The target is a DUF982 domain-containing protein from Rhizobium, possibly a single domain of it.

Target sequence: MDWDATSAFTPVGLALRGQPAHRIVRTLGDAAYMLLKDWPSDDGEEYVTAVKACVDAISGEITPQQFWVAFLRAADEAGIAALTIVHR

Starting nanobody (VHH), numbered sequentially along the chain: QVQLVESGGGLVQAGGSLRLSCAASGFISDYARMYWYRQAPGKEREWVAAISSKSGSTRYADSVKGRFTISRDNAKNTVYLQMNSLKPEDTAVYYCNVLNVIGEGLVGAYWGQGTQVTVSA

Here is the predicted structure of the unmutated complex.
């Protein structure tokens, strides 16, 4: 994997409560799936912002990087620990 | 494929009310989420209200909180937006949006055509 200035996305492992293993997020699809199915709550301000960013990224109105920033803020709001995973 | 049709828009005087409907057809998973957005002329599309399919909890943008109510009729697969105490700044095209789970790690975003709401002073 190339980590230079042109790389826009780094896979992360998320530690969800009640889950013995980290959930690996590699793509916008992975992140969106988690927001819809596996998120511990759906009423946080950062959560709502991340869902809007998801819609905008799928629609091509914002970059995957902009969505990723919003997603990580929502994870922080929800108390989900995020660890950068070196994906090779 | 998911098809969305909004209805209920129109012209109304400030202080009035409108009820928008968004009827969904096609396959919608239990984890799909439906939202209302709006776009005023010359402005970016903004989120208005959301309802969780799972818990039924609701969220609103600060600009509409206390005036708008989102609800869902599961039997009709339809989401409503009750808009009360309308203001000229609520004038916009209102869009229904669905984020649908298509499969593991696969999500699709679907939009309706929009319905115009115009609030005159």
């Amino acid at each position: 994997m190339d980590w230079d200035a042109t790389s826009a996305f780094t896979p992360v492992g998320l530690a969800l409560r009640g889950q013995p293993a980290h959930r690996i997020v590699r793509t916008l699809g992975d992140a969106a799936y988690m927001l819809l199915k596996d998120w511990p709550s759906d009423d946080g301000e950062e959560y709502v912002t991340a869902v809007k960013a998801c819609v905008d990224a799928i629609s091509g109105e914002i970059t995957p990087q902009q969505f990723w920033v919003a997603f990580l803020r929502a994870a922080d709001e929800a108390g989900i620990a995020a660890l950068t995973i070196v994906h090779r | 494929q998911v098809q969305l049709v909004e209805s209920g828009g129109g012209l109304v005087q400030a202080g009035g009310s409108l009820r928008l409907s968004c009827a969904a057809s096609g396959f919608i998973s239990d984890y799909a989420r439906m939202y209302w957005y709006r776009q005023a002329p010359g402005k970016e599309r903004e989120w208005v209200a959301a309802i969780s399919s799972k818990s039924g909890s609701t969220r609103y943008a600060d600009s509409v909180k206390g005036r708008f109510t989102i609800s869902r009729d599961n039997a009709k697969n339809t989401v409503y937006l009750q808009m009360n105490s309308l203001k000229p700044e609520d004038t916009a095209v209102y869009y229904c949006n669905v984020l649908n789970v298509i499969g593991e790690g696969l999500v699709g975003a679907y939009w309706g055509q929009g319905t115009q709401v115009t609030v005159s002073a």

All structures and changes in binding described here are computational predictions, not measurements.

The first step substitutes S to N at binder position 57, in CDR2. The starting design has no reliably modelled pose, so S57 has no assignable contacts. Where this substitution is made, the binder's predicted affinity is about the same. The pose remains uncertain, and the starting design stays as the incumbent, the best design so far.

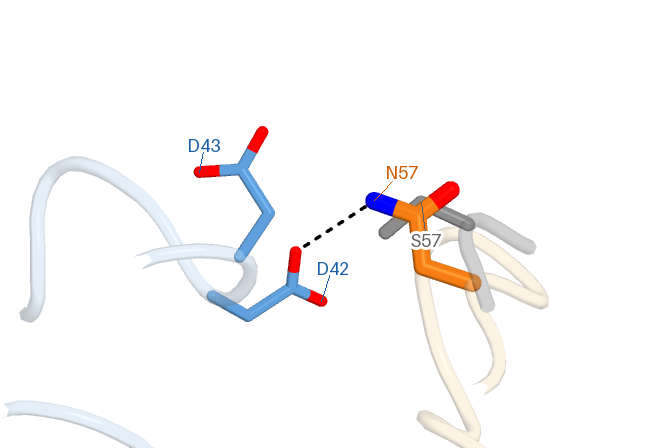
S to N at position 57 near target D42 and D43, with the old side chain in gray, the new one in orange and target residues in blue. In every panel, a dashed line is a polar contact in that particular model; some don't hold up in repeat predictions, and the text doesn't count them.

The next step substitutes G to L at position 105, in CDR3, where the contacts are likewise undefined. Following this change, the binder is predicted to bind the target less tightly. With neither version convincingly placed, contacts cannot explain the loss, and G105 stays.

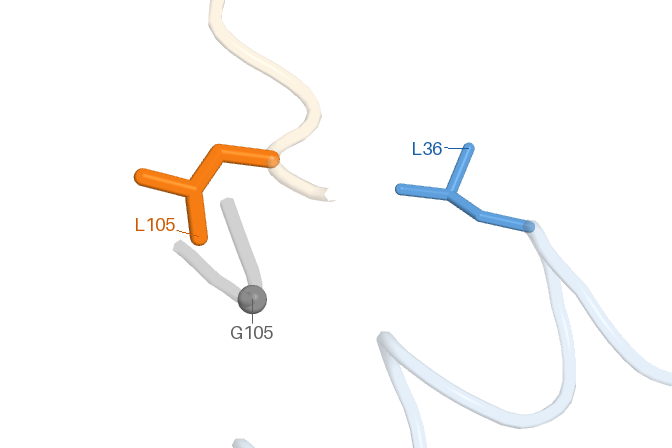
G to L at position 105 near target L36, with the old binder overlaid on the new pose.

Also in CDR3, A to L at position 109 replaces an alanine with no established partner. Once this variant is modelled, the binder is expected to bind more tightly. A credible pose emerges, with L109 against target V55 and I58. The longer hydrocarbon side chain probably anchors the loop on this nonpolar stretch of helix. The variant becomes the incumbent.

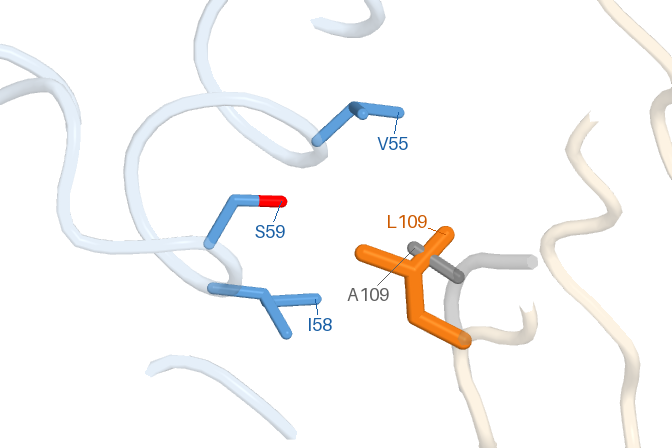
A to L at position 109, with target V55, I58 and S59.

In CDR2, S to K at position 55 replaces a serine that hydrogen-bonds to target D42. Where lysine is introduced, predicted affinity slips. Despite its complementary charge, K55 finds no stable partner, although binder E104 gains a hydrogen bond to target Y33. A long, flexible side chain may fit this turn poorly, and S55 is retained.

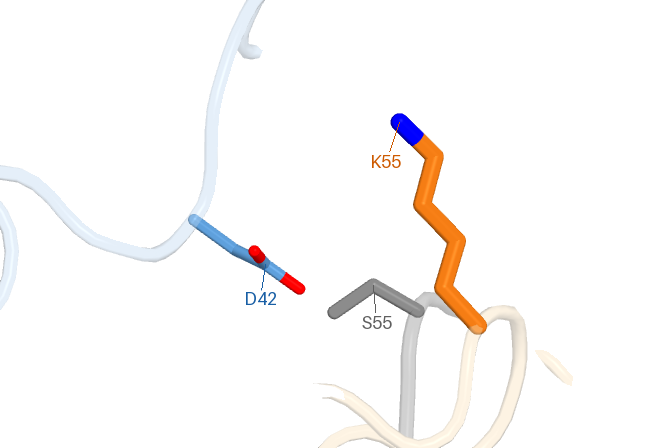
S to K at position 55, with target D42.

G to L at position 105 is now tested on the L109 incumbent, in which the glycine grazes target Y33. Following the substitution, the binder is expected to bind far less tightly. The pose is no longer reliable. Leucine has lost ground in both backgrounds, which suggests that the loop benefits from glycine's small size or backbone freedom, and G105 remains.

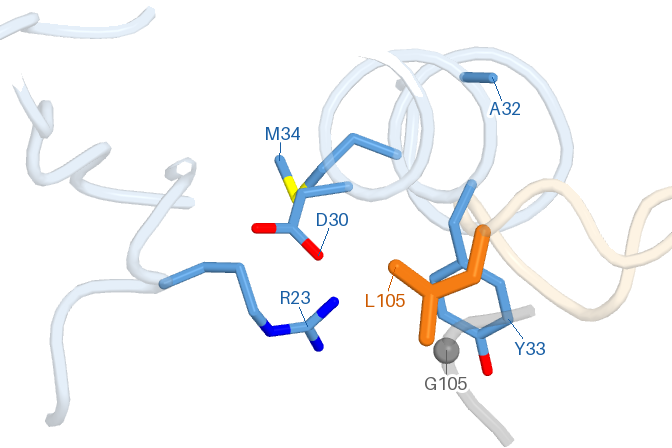
G to L at position 105, with the variant overlaid on the earlier pose near target R23, D30, A32, Y33 and M34.

V to F at position 101 enlarges a CDR3 residue that rests on target Y33 and L36. Once phenylalanine is in place, the binder is predicted to bind much more loosely. The model cannot place this variant with confidence. The site probably accommodates a compact branched side chain but lacks room for a ring, and the incumbent keeps V101.

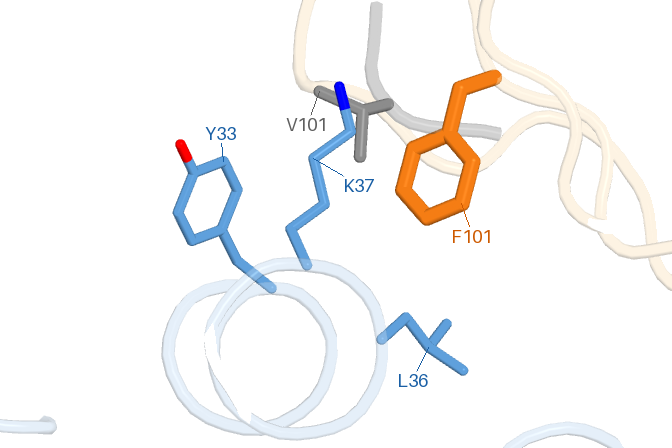
V to F at position 101, with target Y33, L36 and K37.

The following step combines S to Q at position 55, R to V at position 59, E to L at position 104 and G to F at position 105. In the incumbent, S55 hydrogen-bonds to target D42, while E104 and G105 only brush target Y33. Binder R59, in CDR2, forms a salt bridge with target E45, hydrogen-bonds to the backbone of D43 and lies against V48. Where all four substitutions are made, computed affinity falls.

Q55 touches target D42 without the hydrogen bond, though binder S57 gains one to that residue. V59 makes only packing contacts, with target D43 and V48. L104 still brushes target Y33, and F105 lies against target R23 and Y33. Lost polar bonds to the acidic loop may outweigh the added packing, but no substitution can be singled out, and none is kept.

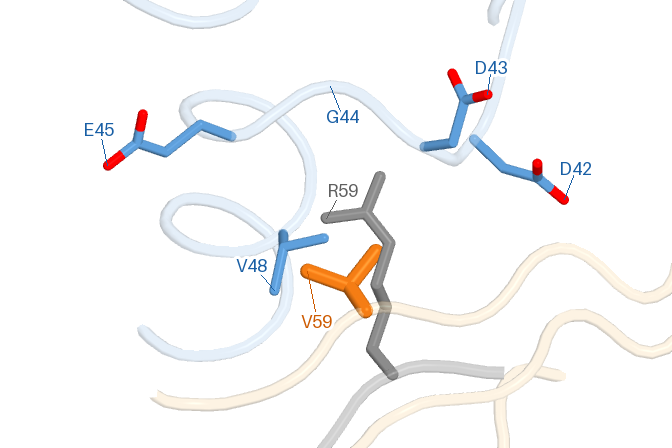
R to V at position 59, with target D42, D43, G44, E45 and V48.

L to N at position 109 puts an amide in place of the leucine lying on target V55 and I58. Following this change, the binder is predicted to bind less tightly. The pose becomes uncertain again, consistent with a polar side chain being a poor replacement for a hydrophobic anchor. L109 stays.

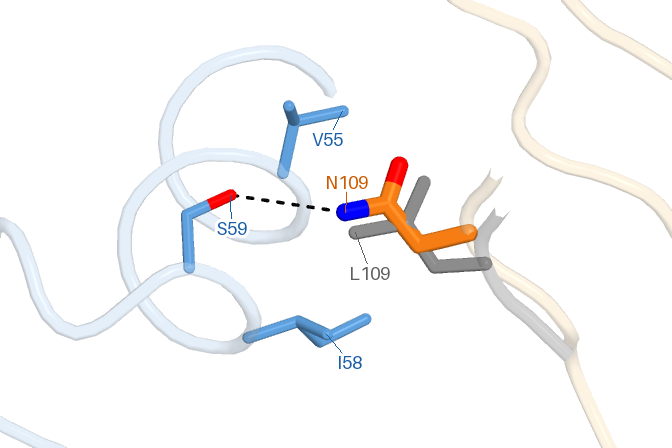
L to N at position 109, with target V55, I58 and S59.

S to G at position 55 removes the side chain that hydrogen-bonds to target D42. Once this variant is modelled, the binder is expected to bind more tightly. G55 makes no persistent contact, but its neighbors rearrange: the hydrogen bond from binder S52 to target D42 gives way to one from S53. Binder Y35 also gains contact with target V48, and binder R59 with target G44. Glycine may let CDR2 settle more comfortably, and the variant becomes the incumbent.

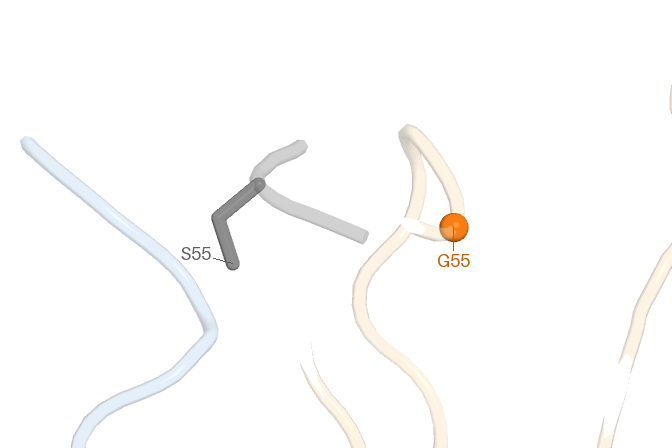
S to G at position 55, with the old binder overlaid on the new pose and no target residue close enough to draw.

A to Y at position 50 enlarges a CDR2 residue that sits against target V48. Where tyrosine is introduced, predicted affinity declines. Y50 keeps that contact and adds a hydrogen bond to the backbone of target D42. However, binder Y35 and W47 lose target V48, and binder R59 loses target G44. The ring seems to gain its bond by displacing its neighbors, and A50 is retained.

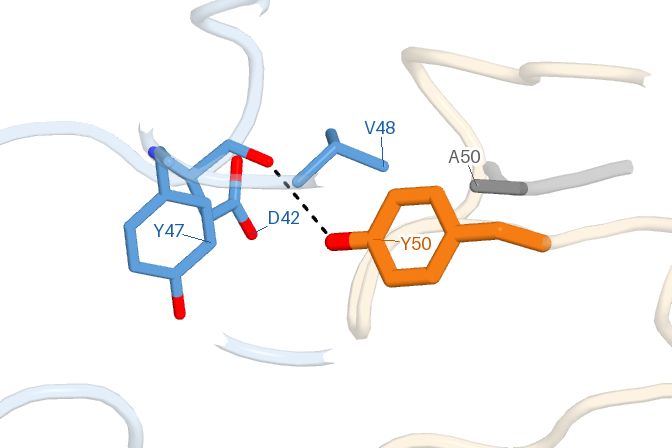
A to Y at position 50, with target D42, Y47 and V48.

In CDR1, Y to T at position 31 shortens a residue that lies across target L36 and K37. Following the substitution, the binder is expected to bind about as tightly as the incumbent. T31 reaches the same partners, and binder V101 picks up target K37. An aromatic ring appears dispensable here, but without a gain Y31 stays.

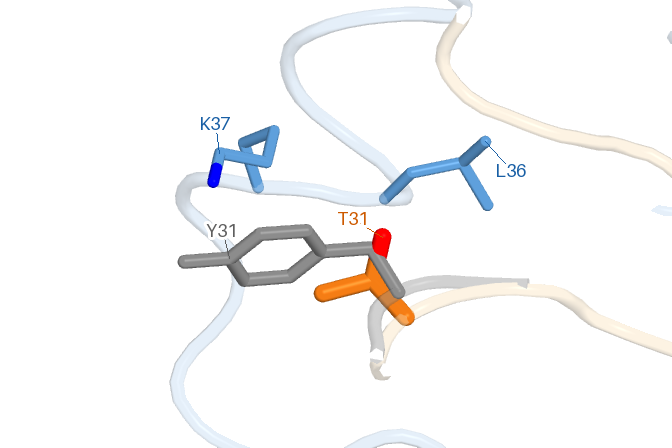
Y to T at position 31, with target L36 and K37.

Another combined step makes A to S at position 32, G to S at position 55, L to G at position 106 and L to N at position 109. Beforehand, A32 and G55 have no stable contacts, L106 grazes target Y33, and L109 rests on target V55 and I58. Once these are in place, the binder is predicted to bind more loosely.

S32 remains without a partner, and G106 still grazes target Y33. Binder S55 and S52 regain hydrogen bonds to target D42, and binder R33 gains packing on target Y47. N109 keeps target I58 but loses V55. The decline agrees with the single substitutions at positions 55 and 109, though it cannot be apportioned among the four. The incumbent is unchanged.

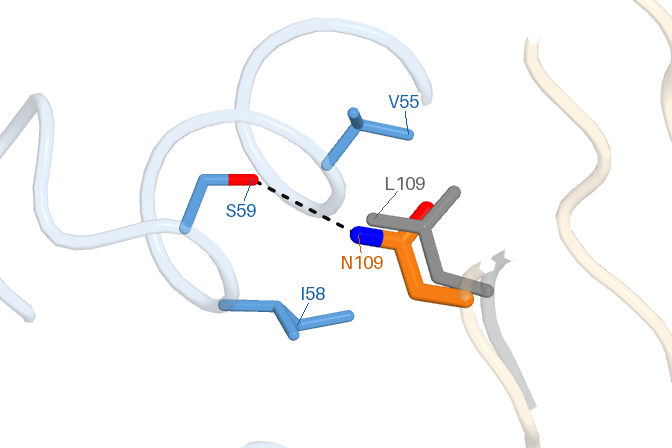
L to N at position 109 within the combined variant, with target V55, I58 and S59.

N to T at position 100 alters a CDR3 residue that only skims target L36. Where threonine is introduced, predicted affinity climbs. T100 touches target L36 just as lightly, so the contacts do not explain the gain. Its β-branched side chain might steady the loop between binder L99 and V101. T100 is carried forward.

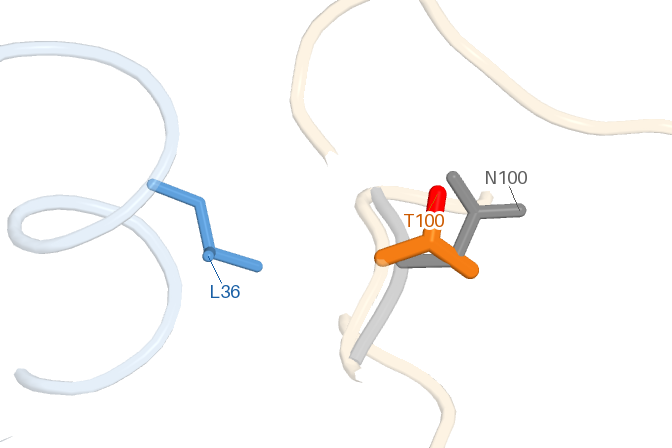
N to T at position 100, with target L36.

I to V at position 102 trims a CDR3 side chain that has no lasting contact with the target. Following this change, the binder is expected to bind about as tightly as before. V102 also lacks a partner, so the missing carbon probably matters little. The incumbent keeps I102.

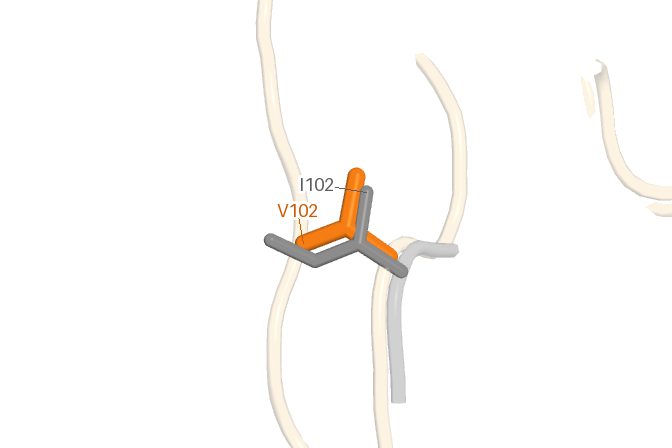
I to V at position 102, with no target residue close enough to draw.

The next step joins R to W at position 33, M to L at position 34, G to S at position 55 and L to A at position 109. Binder R33, in CDR1, forms a salt bridge with target D42, hydrogen-bonds to Y47 and the backbone of L36, and packs against those same residues. Binder M34 and G55 make no stable contacts, and L109 lies on target V55 and I58. Once the four are combined, the binder is predicted to bind more tightly.

W33 keeps a hydrogen bond to target Y47 and lies against target Y47, V48 and V51. L34 has no steady partner, S55 bonds to target D42, and A109 now meets target W3. Binder Y35 moves from target V48 and V51 to V55, and binder A50 loses target V48. Framework Y37 gains packing on target V55 and a hydrogen bond to D56. A plausible reading is that the broad indole covers the nonpolar helix face and shifts the binder enough to make leucine at position 109 unnecessary, but no variant isolates its effect. All four substitutions enter the incumbent.

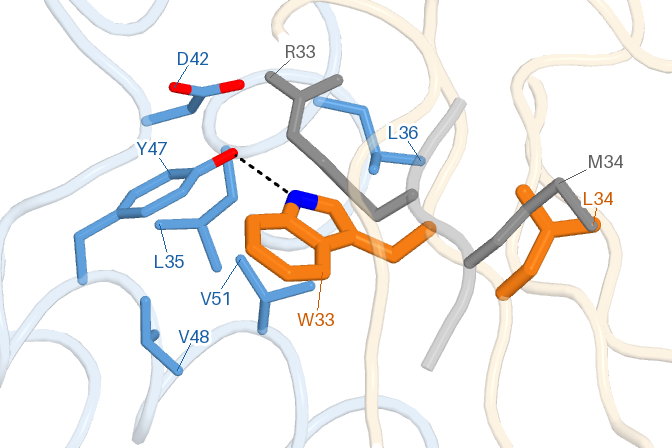
R to W at position 33 and M to L at position 34, with target L35, L36, D42, Y47, V48 and V51.

Y to F at position 31 removes the hydroxyl from the ring resting on target L36 and K37. Where this substitution is made, computed affinity is essentially preserved. F31 keeps the same contacts. As with threonine earlier, modest packing seems to be all this site needs, and Y31 remains.

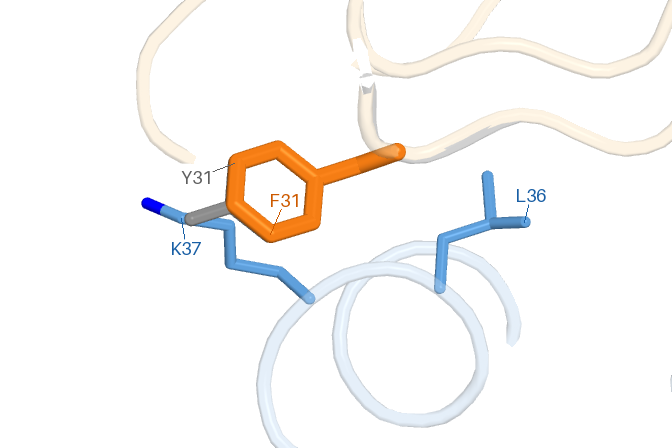
Y to F at position 31, with target L36 and K37.

S to V at position 52 replaces a CDR2 serine that hydrogen-bonds to target D42. Following the substitution, the binder is predicted to bind far less tightly. V52 scarcely reaches the aspartate, and binder W33 loses its hydrogen bond to target Y47. The backbone bond of binder R59 shifts from target D43 to D42, and binder A109 moves from target W3 to I58. A branched, nonpolar group beside the carboxylate probably unsettles the wider interface. S52 is retained.

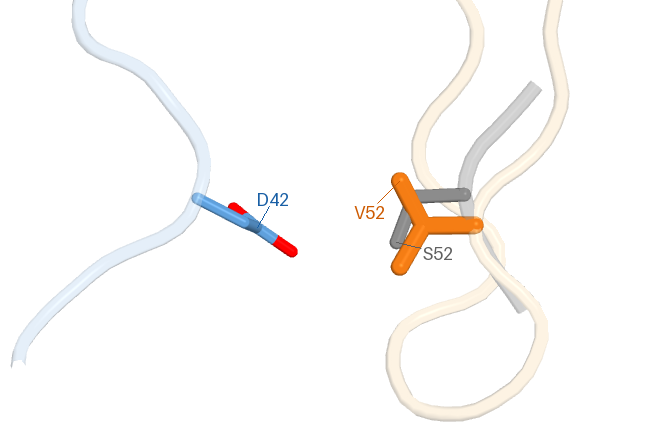
S to V at position 52, with target D42.

R to L at position 59 replaces the arginine that pairs with target E45, bonds to the backbone of D43 and lies against V48. Once leucine is in place, the binder is expected to bind more loosely. L59 preserves only the contact with target V48, and a new hydrogen bond from binder Y35 to the backbone of target V51 does not compensate. As the earlier valine variant also suggests, the charged group likely matters beyond the packing. R59 stays.

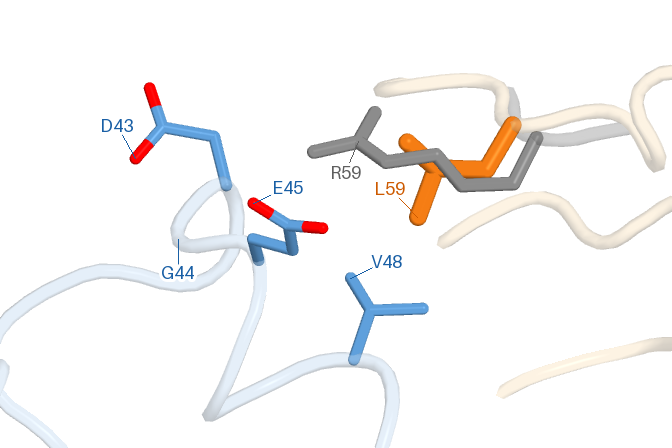
R to L at position 59, with target D43, G44, E45 and V48.

G to Y at position 108 adds a ring where CDR3 lightly touches target W3. Where this substitution is made, predicted affinity drops. Y108 finds no stable partner, and binder A109 loses its contact with target W3. The added bulk or reduced flexibility may draw this segment away from the target, and G108 is kept.

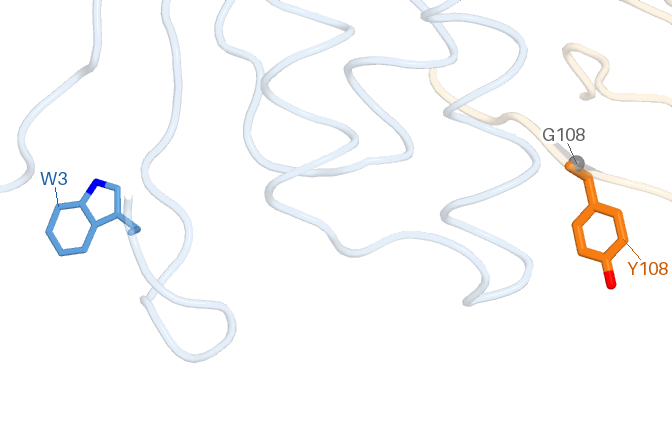
G to Y at position 108, with target W3.

The best design overall is the incumbent carrying W33, L34 and T100, with positions 55 and 109 back at their starting residues. It has a confidently modelled interface and is predicted to bind far more tightly than the starting nanobody.

Final sequence: QVQLVESGGGLVQAGGSLRLSCAASGFISDYAWLYWYRQAPGKEREWVAAISSKSGSTRYADSVKGRFTISRDNAKNTVYLQMNSLKPEDTAVYYCNVLTVIGEGLVGAYWGQGTQVTVSA

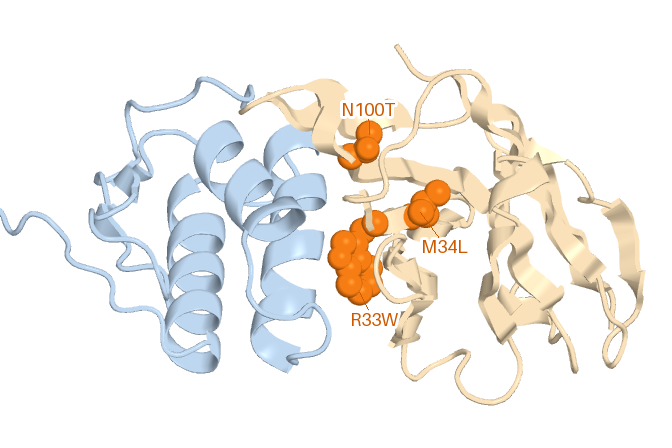
The final complex, with the target in pale blue, the binder in pale orange and side chains that differ from the start as orange spheres.

Against this target, the predictions favor aromatic and aliphatic cover for the helices. Binder W33 lies on target Y47, V48 and V51, while binder Y35, Y37, W47 and W111 cover target K52 and V55. In CDR3, L99, V101 and V107 together meet target W3, A32, Y33, L36, C54 and V55. Position 109 favors a nonpolar residue, leucine in the R33 background, with alanine sufficient in the final one. Threonine is preferred to asparagine at position 100, and positions 31 and 102 tolerate the alternatives tested.

The target's acidic residues favor polar partners. Binder S52 and S55 donate hydrogen bonds to target D42, although glycine also serves at position 55, and binder R59 engages target E45 and the backbone of D43. In the framework, R45 pairs with target E61, and Y37 and W111 hydrogen-bond to target D56 and S59, respectively. The predictions disfavor aliphatic replacements at binder positions 52 and 59, asparagine at 109, lysine at 55, and added bulk at 50, 101, 105 and 108.